The target is ThiS from Verrucomicrobiota, a small sulfur-carrier protein of thiamine biosynthesis.

Target sequence: MRVFVNDQPREIAAETPLAVLMGGLGLAERKGIAAALNGAVVSRSEWVNRRLTAGDRVIVIQATQGG

The site spans strand residues I33, A34, A36, I61 and Q62, loop residues K31, G32, G39 to V41 and S43, helical R44 and S45, and the tail from A63 to G67. The binder is a helical, 94-residue minibinder.

Starting design: SSAPEIEKRYLTRIMEEGLSPRQVFDLLLEAINEAVAIGQSADWIAGMIERFVEAFEGYDPEYEKIFSTALEMLKKNPDLEKFIEELKEEFAGL

Predicted starting complex, target first:
């Protein structure tokens, strides 16, 4: 199925959790990261439970390096 | 603006702009005030602050402390007018 990450299309398996998408981006263990799904920030503790659907828009928000 | 838009906008600014702790607190206070202005509950605002804590956990201890202190204060006193006044006093010297 197709989702969008920072406006770029990405093909993923059906019912992929947000945590797995973030892991595929190399971000699952990074600090200073947030994710918004369809305009709403998703709690980091909920990433493992939030399943993506076709057409979902994920915005990755990264902190600038400490200053 | 909707509540999710408020949260996303302020979190994005805090994360991307490399701000001082004073500037971070001012943005948090603005986000809270905007959420109150559109009728959001103390529970929703606590959820927003908790998501900010999670975003900075282990990344910036000074930002994390600002958000976690605010969250604890709101949980103790969910009266939003009193909470906002206490929050301003808590961080007046920041």
């Amino acid at each position: 199925m197709r989702v969008f990450v920072n406006d770029q299309p990405r093909e993923i398996a059906a019912e992929t959790p947000l945590a797995v998408l973030m892991g595929g981006l190399g971000l699952a263990e990074r600090k200073g990261i947030a994710a918004a799904l369809n305009g709403a920030v998703v709690s980091r503790s909920e990433w493992v439970n939030r399943r993506l659907t076709a057409g979902d828009r994920v915005i990755v928000i990264q902190a600038t390096q400490g200053g | 603006s909707s509540a999710p838009e408020i949260e996303k906008r302020y979190l994005t600014r805090i994360m991307e702009e490399g701000l001082s702790p004073r500037q971070v607190f001012d943005l948090l206070l603005e986000a809270i005030n905007e959420a109150v202005a559109i009728g959001q509950s103390a529970d929703w605002i606590a959820g927003m602050i908790e998501r900010f804590v999670e975003a900075f956990e282990g990344y910036d201890p000074e930002y994390e402390k600002i958000f976690s202190t605010a969250l604890e204060m709101l949980k103790k006193n969910p009266d939003l007018e009193k909470f906002i006044e206490e929050l301003k006093e808590e961080f007046a010297g920041l």

All structures and outcomes here are computed, by modelling each complex and evaluating its interface, rather than measured. Each mutant is built on and compared with the incumbent, the best design so far.

## Mutant 1: E54D

Binder E54, in helix 3, hydrogen-bonds to target S43 and the backbone of R44. Judged against the incumbent, E54D confers essentially no change in predicted binding, and is not kept. Aspartate retains the R44 bond but only rests against S43, and a backbone bond between binder A55 and target G32 disappears. A shorter acid apparently suffices here.

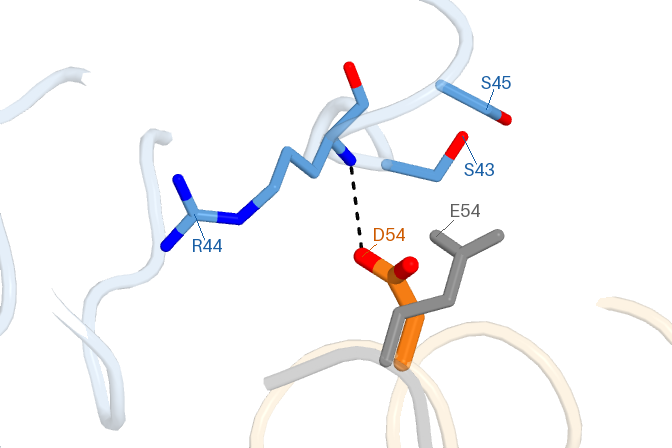
E54D beside target S43, R44 and S45, with the old side chain gray, the new one orange and target residues blue. In every panel, a dashed line is a polar contact in that particular model; the text counts only contacts that most of the models share.

## Mutant 2: R51L+Y59K

Binder R51, in helix 3, lies against target V41 and S43, while loop residue Y59 covers target K31, G32 and A63. There is reason to expect that R51L+Y59K makes binding much weaker. The complex cannot be modelled reliably. Losing arginine's reach or replacing a ring with a positive charge near target K31 could each be responsible.

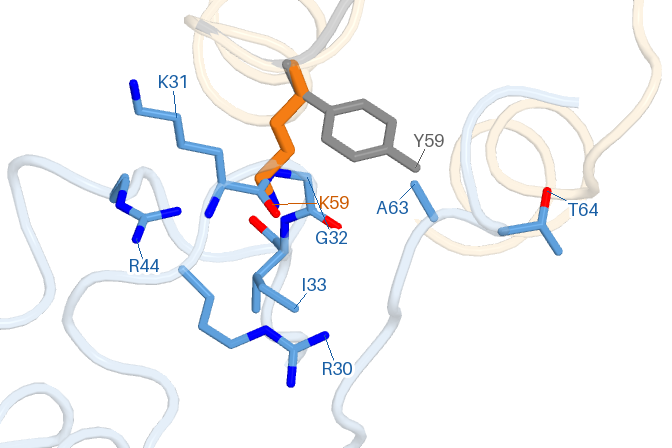
Y59K superposed on the earlier pose, near target K31, G32 and A63.

## Mutant 3: E7I

Binder E7, in helix 1, touches target V41. Applied to the incumbent, E7I is predicted to disfavor binding strongly. No dependable binding mode emerges. Isoleucine might seem a natural partner for valine, so the contact alone does not explain this result.

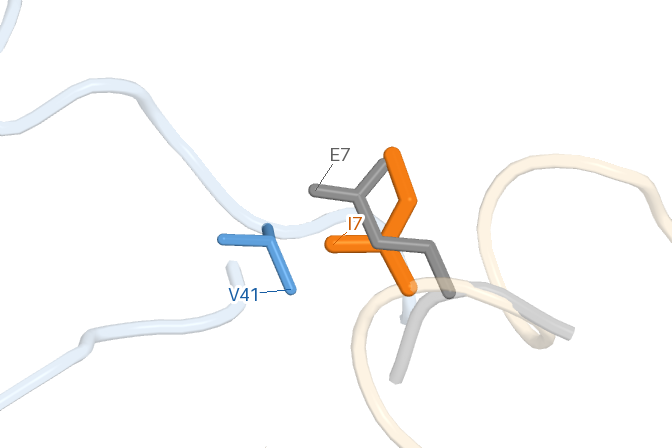
E7I superposed on the earlier pose, beside target V41.

## Mutant 4: M15F+E16R

In helix 1, binder M15 nestles among target G32 to A34 and I61 to A63, with a backbone hydrogen bond to T64; E16 only grazes I61, Q62 and T64. In the model, M15F+E16R seems highly unfavorable to binding. The binder's placement becomes uncertain. A rigid ring may not fit where flexible methionine does, though the charge reversal could also contribute.

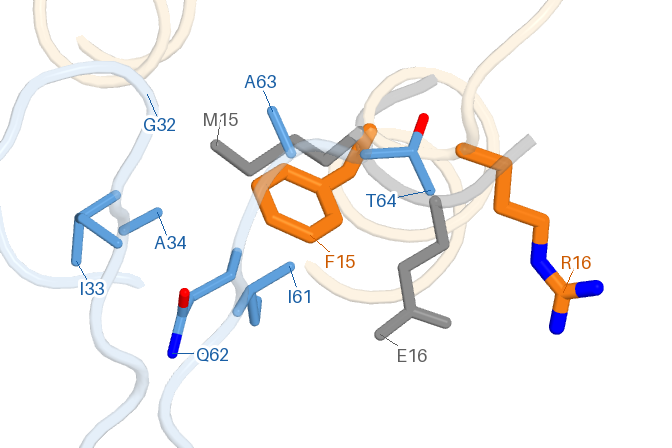
M15F+E16R superposed on the earlier pose, with target G32 to A34 and I61 to T64.

## Mutant 5: R51Q+F56L

Binder R51 meets target V41 and S43, and F56, also in helix 3, brushes target A63. Against the incumbent, R51Q+F56L confers greatly diminished predicted binding. No trustworthy arrangement is found. Glutamine lacks arginine's length and charge, while leucine may alter the binder's internal packing; their effects cannot be separated.

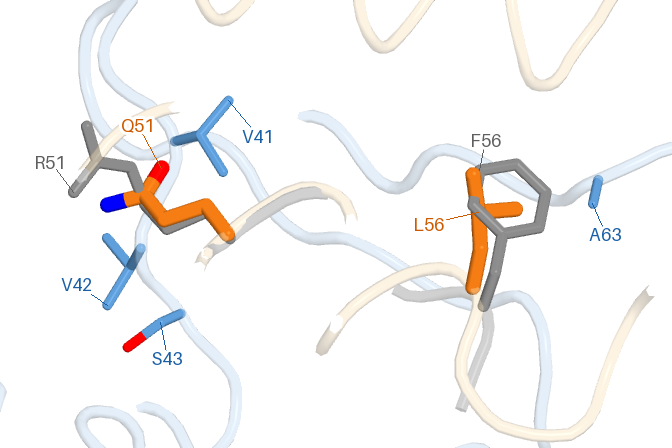
R51Q+F56L with target V41, V42, S43 and A63.

## Mutant 6: L11K+G58L

Binder L11, in helix 1, sits against target V41, and loop residue G58 skims target K31. L11K+G58L is expected to make binding far weaker. The model settles on no clear complex. Lysine brings charge to a nonpolar contact, and leucine may restrict a loop that relies on glycine's flexibility.

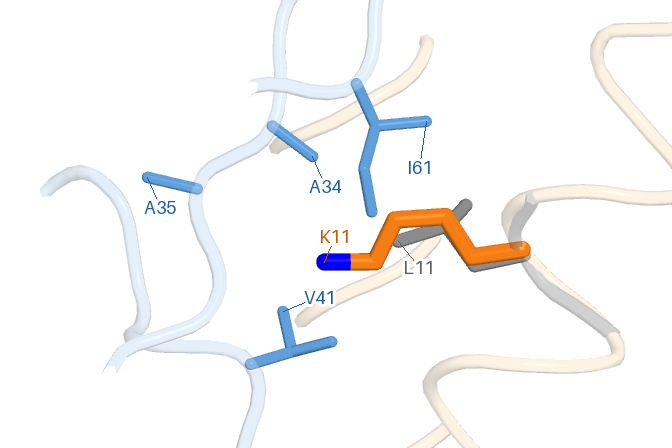
L11K superposed on the earlier pose, with target A34, A35, V41 and I61.

## Mutant 7: T12F+G58Q

Binder T12, in helix 1, contacts target I61, while G58 lies at the fringe near target K31. T12F+G58Q strongly disfavors modelled binding. The docking is again unreliable. Phenylalanine may crowd the target strand, or the loop may suffer from losing glycine.

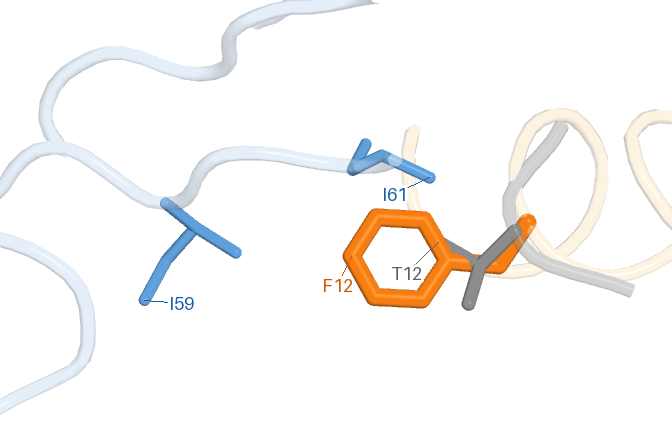
T12F near target I59 and I61.

## Mutant 8: F25I+Y59F

Binder F25, in helix 2, has no persistent target contact, whereas Y59 covers target K31, G32 and A63. It seems from the predictions that F25I+Y59F is highly favorable to binding, and it becomes the incumbent.

F59 keeps tyrosine's partners and adds target T64 and Q65, while I25 stays off the interface. Binder E16 now packs against target I61, although E54 loses its packing against target R44 and A55 its backbone bond to target G32. Removing the hydroxyl plausibly lets the ring settle against the tail, but I25 could act through the binder's fold, so neither change earns sole credit.

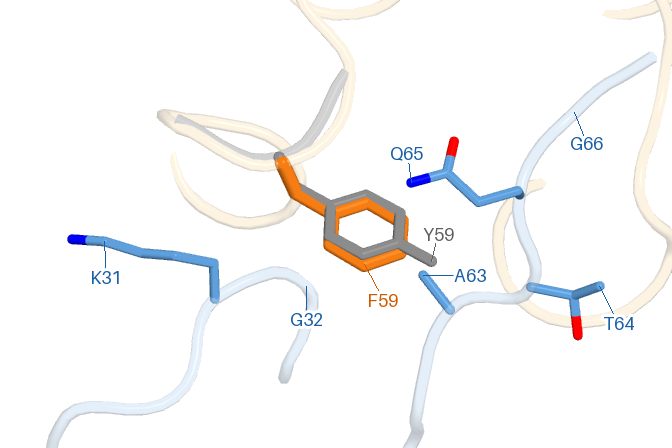
Y59F with target K31, G32 and A63 to G66.

## Mutant 9: P4A+F59S

Binder P4, early in helix 1, touches target A40, and F59 bridges the target's K31 loop and tail. Relative to the incumbent, P4A+F59S confers sharply diminished computed binding. A4 still meets A40, but S59 reaches only K31, and binder E16 no longer packs against target I61. The missing ring is the likelier cause, although P4A is not tested alone.

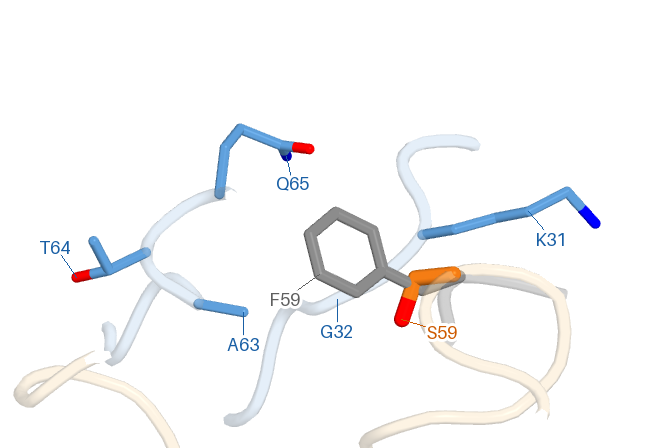
F59S with target K31, G32 and A63 to Q65.

## Mutant 10: F59D

Binder F59 lies across target K31, G32 and A63 to Q65. There is reason to expect much weaker binding from F59D. Aspartate retains K31 and G32 but loses the tail, and the contact between binder E16 and target I61 lapses again. This isolated change suggests that a broad nonpolar face matters more than a charge complementary to K31.

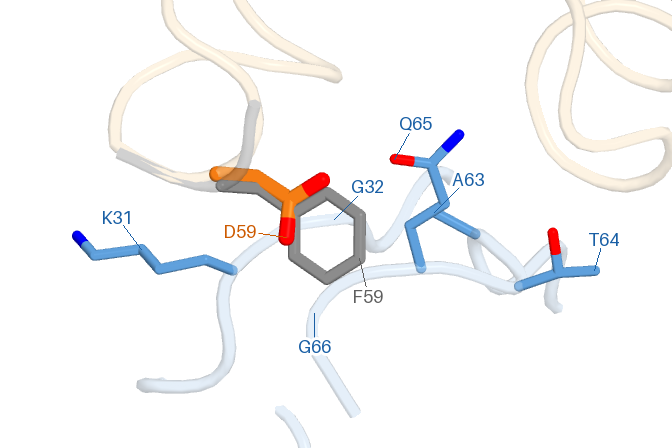
F59D with target K31, G32 and A63 to G66.

## Mutant 11: W44D+E54D

Binder W44, in helix 3, makes no lasting target contact; E54 hydrogen-bonds to target S43 and the R44 backbone. Applied to the incumbent, W44D+E54D is predicted to disfavor binding heavily. D44 remains off the interface and D54 behaves as before, but binder M15 loses target Q62, and binder R51 loses target S43. Since E54D was neutral in the starting design, suspicion falls on W44D, which may disturb the supporting fold.

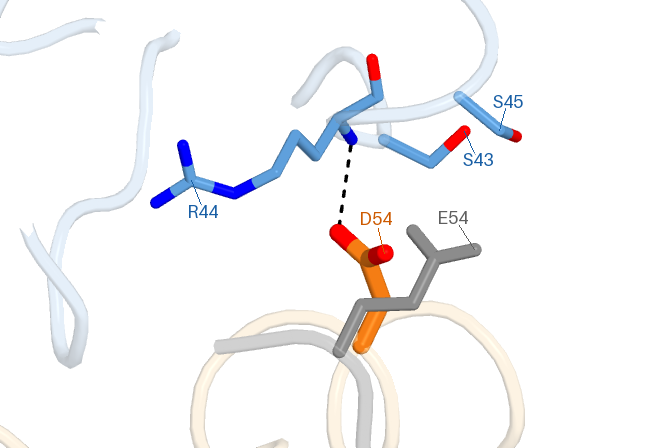
E54D beside target S43, R44 and S45.

## Mutant 12: A55Y+G58Q

Binder A55, in helix 3, lightly touches target G32 to A34, and G58 grazes target K31. As modelled, A55Y+G58Q seems very unfavorable to binding. No convincing complex results. Tyrosine may be too bulky so near the target strand, though every mutant replacing G58 has also fared badly.

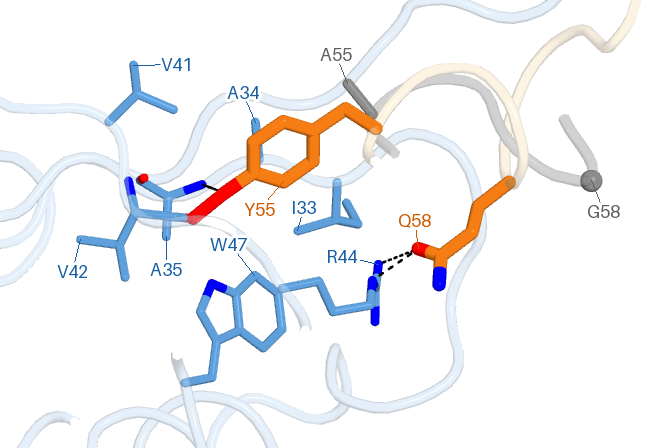
A55Y+G58Q with target I33 to A35, V41, V42, R44 and W47.

## Mutant 13: R51H

Binder R51 extends along target V41 and S43. Judged against the incumbent, R51H confers greatly diminished predicted binding. The binder's position is left unresolved. Histidine, like leucine and glutamine earlier, lacks arginine's reach and dependable positive charge, either of which may be needed.

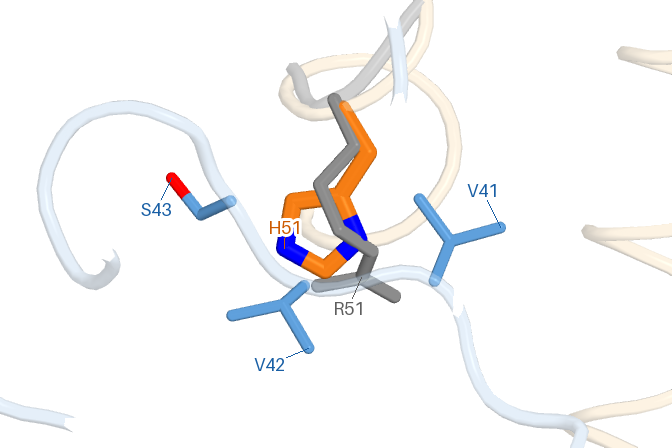
R51H superposed on the earlier pose, with target V41, V42 and S43.

## Mutant 14: L11V+A55S

Binder L11 contacts target V41, while A55 brushes target G32 to A34. L11V+A55S is expected to make binding far weaker. Modelling yields no reliable placement. Valine may fall short of V41, and serine adds polarity beside a nonpolar strand; both are also poorer helix formers than the residues they replace.

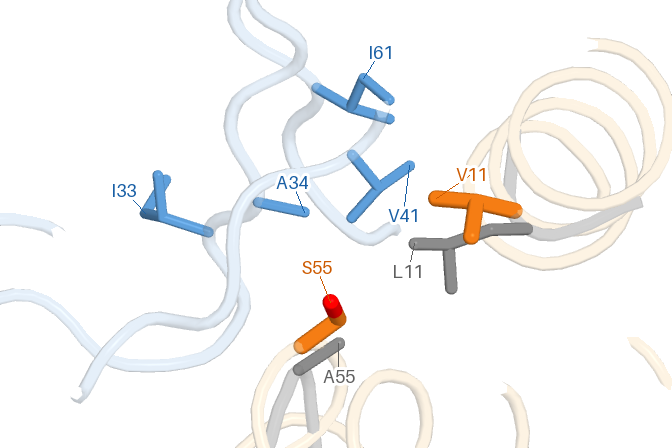
L11V+A55S superposed on the earlier pose, with target I33, A34, V41 and I61.

## Mutant 15: L11N

Binder L11 makes a nonpolar contact with target V41. In the incumbent, L11N strongly disfavors computed binding. The complex is again poorly defined. Asparagine is near leucine in size but polar. Together with the lysine and valine mutants, this suggests a need for both leucine's shape and its hydrophobicity.

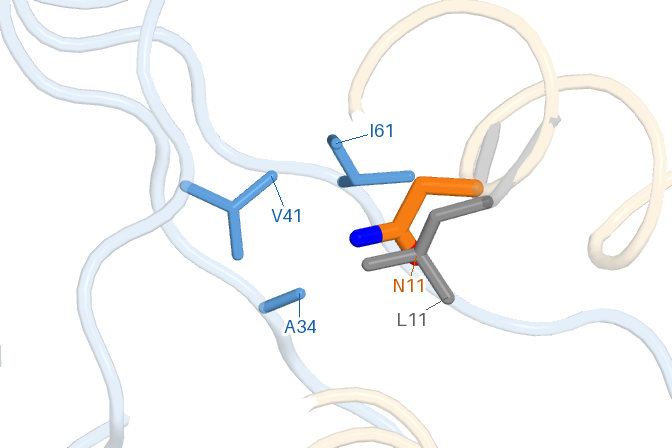
L11N superposed on the earlier pose, with target A34, V41 and I61.

## Mutant 16: K8L

Binder K8, in helix 1, lies against target A36, G39 and I59. The predictions suggest that K8L is favorable to binding, and it becomes the incumbent. Leucine keeps A36 and G39 and trades I59 for V41, while binder M15 loses its contact with target G32. An uncharged side chain probably suits this nonpolar patch better than lysine.

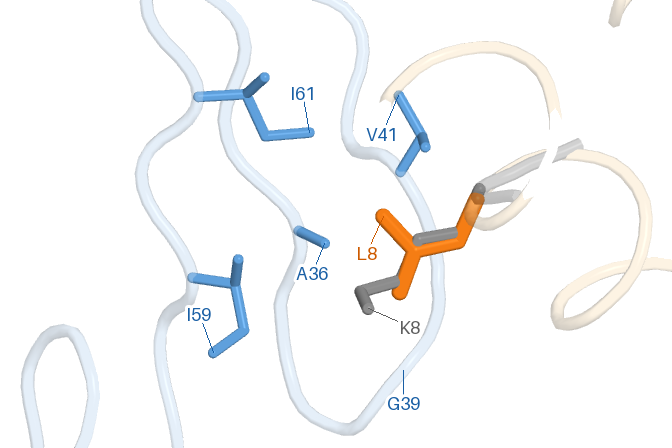
K8L with target A36, G39, V41, I59 and I61.

## What the target favors

The best design carries K8L+F25I+Y59F and is predicted to bind far better than the start, with a confidently modelled interface.

Final design: SSAPEIELRYLTRIMEEGLSPRQVIDLLLEAINEAVAIGQSADWIAGMIERFVEAFEGFDPEYEKIFSTALEMLKKNPDLEKFIEELKEEFAGL

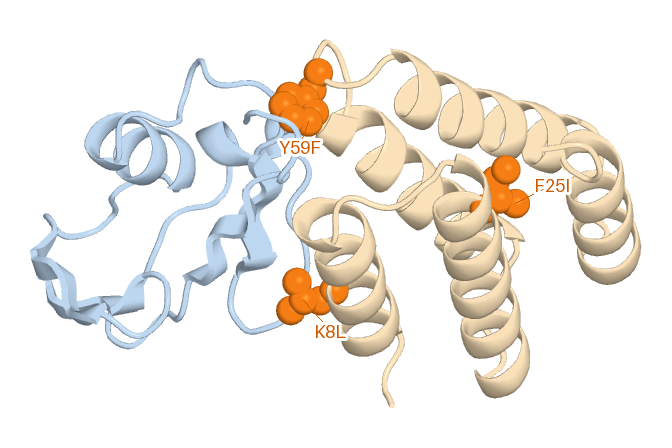
The final complex, with the target pale blue, the binder pale orange and side chains differing from the start as orange spheres.

The predictions favor nonpolar coverage of the target's strands and V41: leucine at binder positions 8 and 11, with M15 retained between target A34 and I61. At binder position 59 they favor an aromatic ring, here phenylalanine, spanning target K31, G32 and the tail. That tail also forms hydrogen bonds, through T64 with the backbones of binder M15 and G18, and through Q65 with binder Y63.

Around target V41, S43 and R44, the predictions favor keeping binder E7 and R51, with an acid at position 54, where aspartate was tolerated in the starting design. They argue against polar residues at binder position 11 and small polar ones at 59. More tentatively, because these changes came only in pairs, they discourage bulky rings at binder positions 12, 15 and 55, and replacing binder G58 or W44.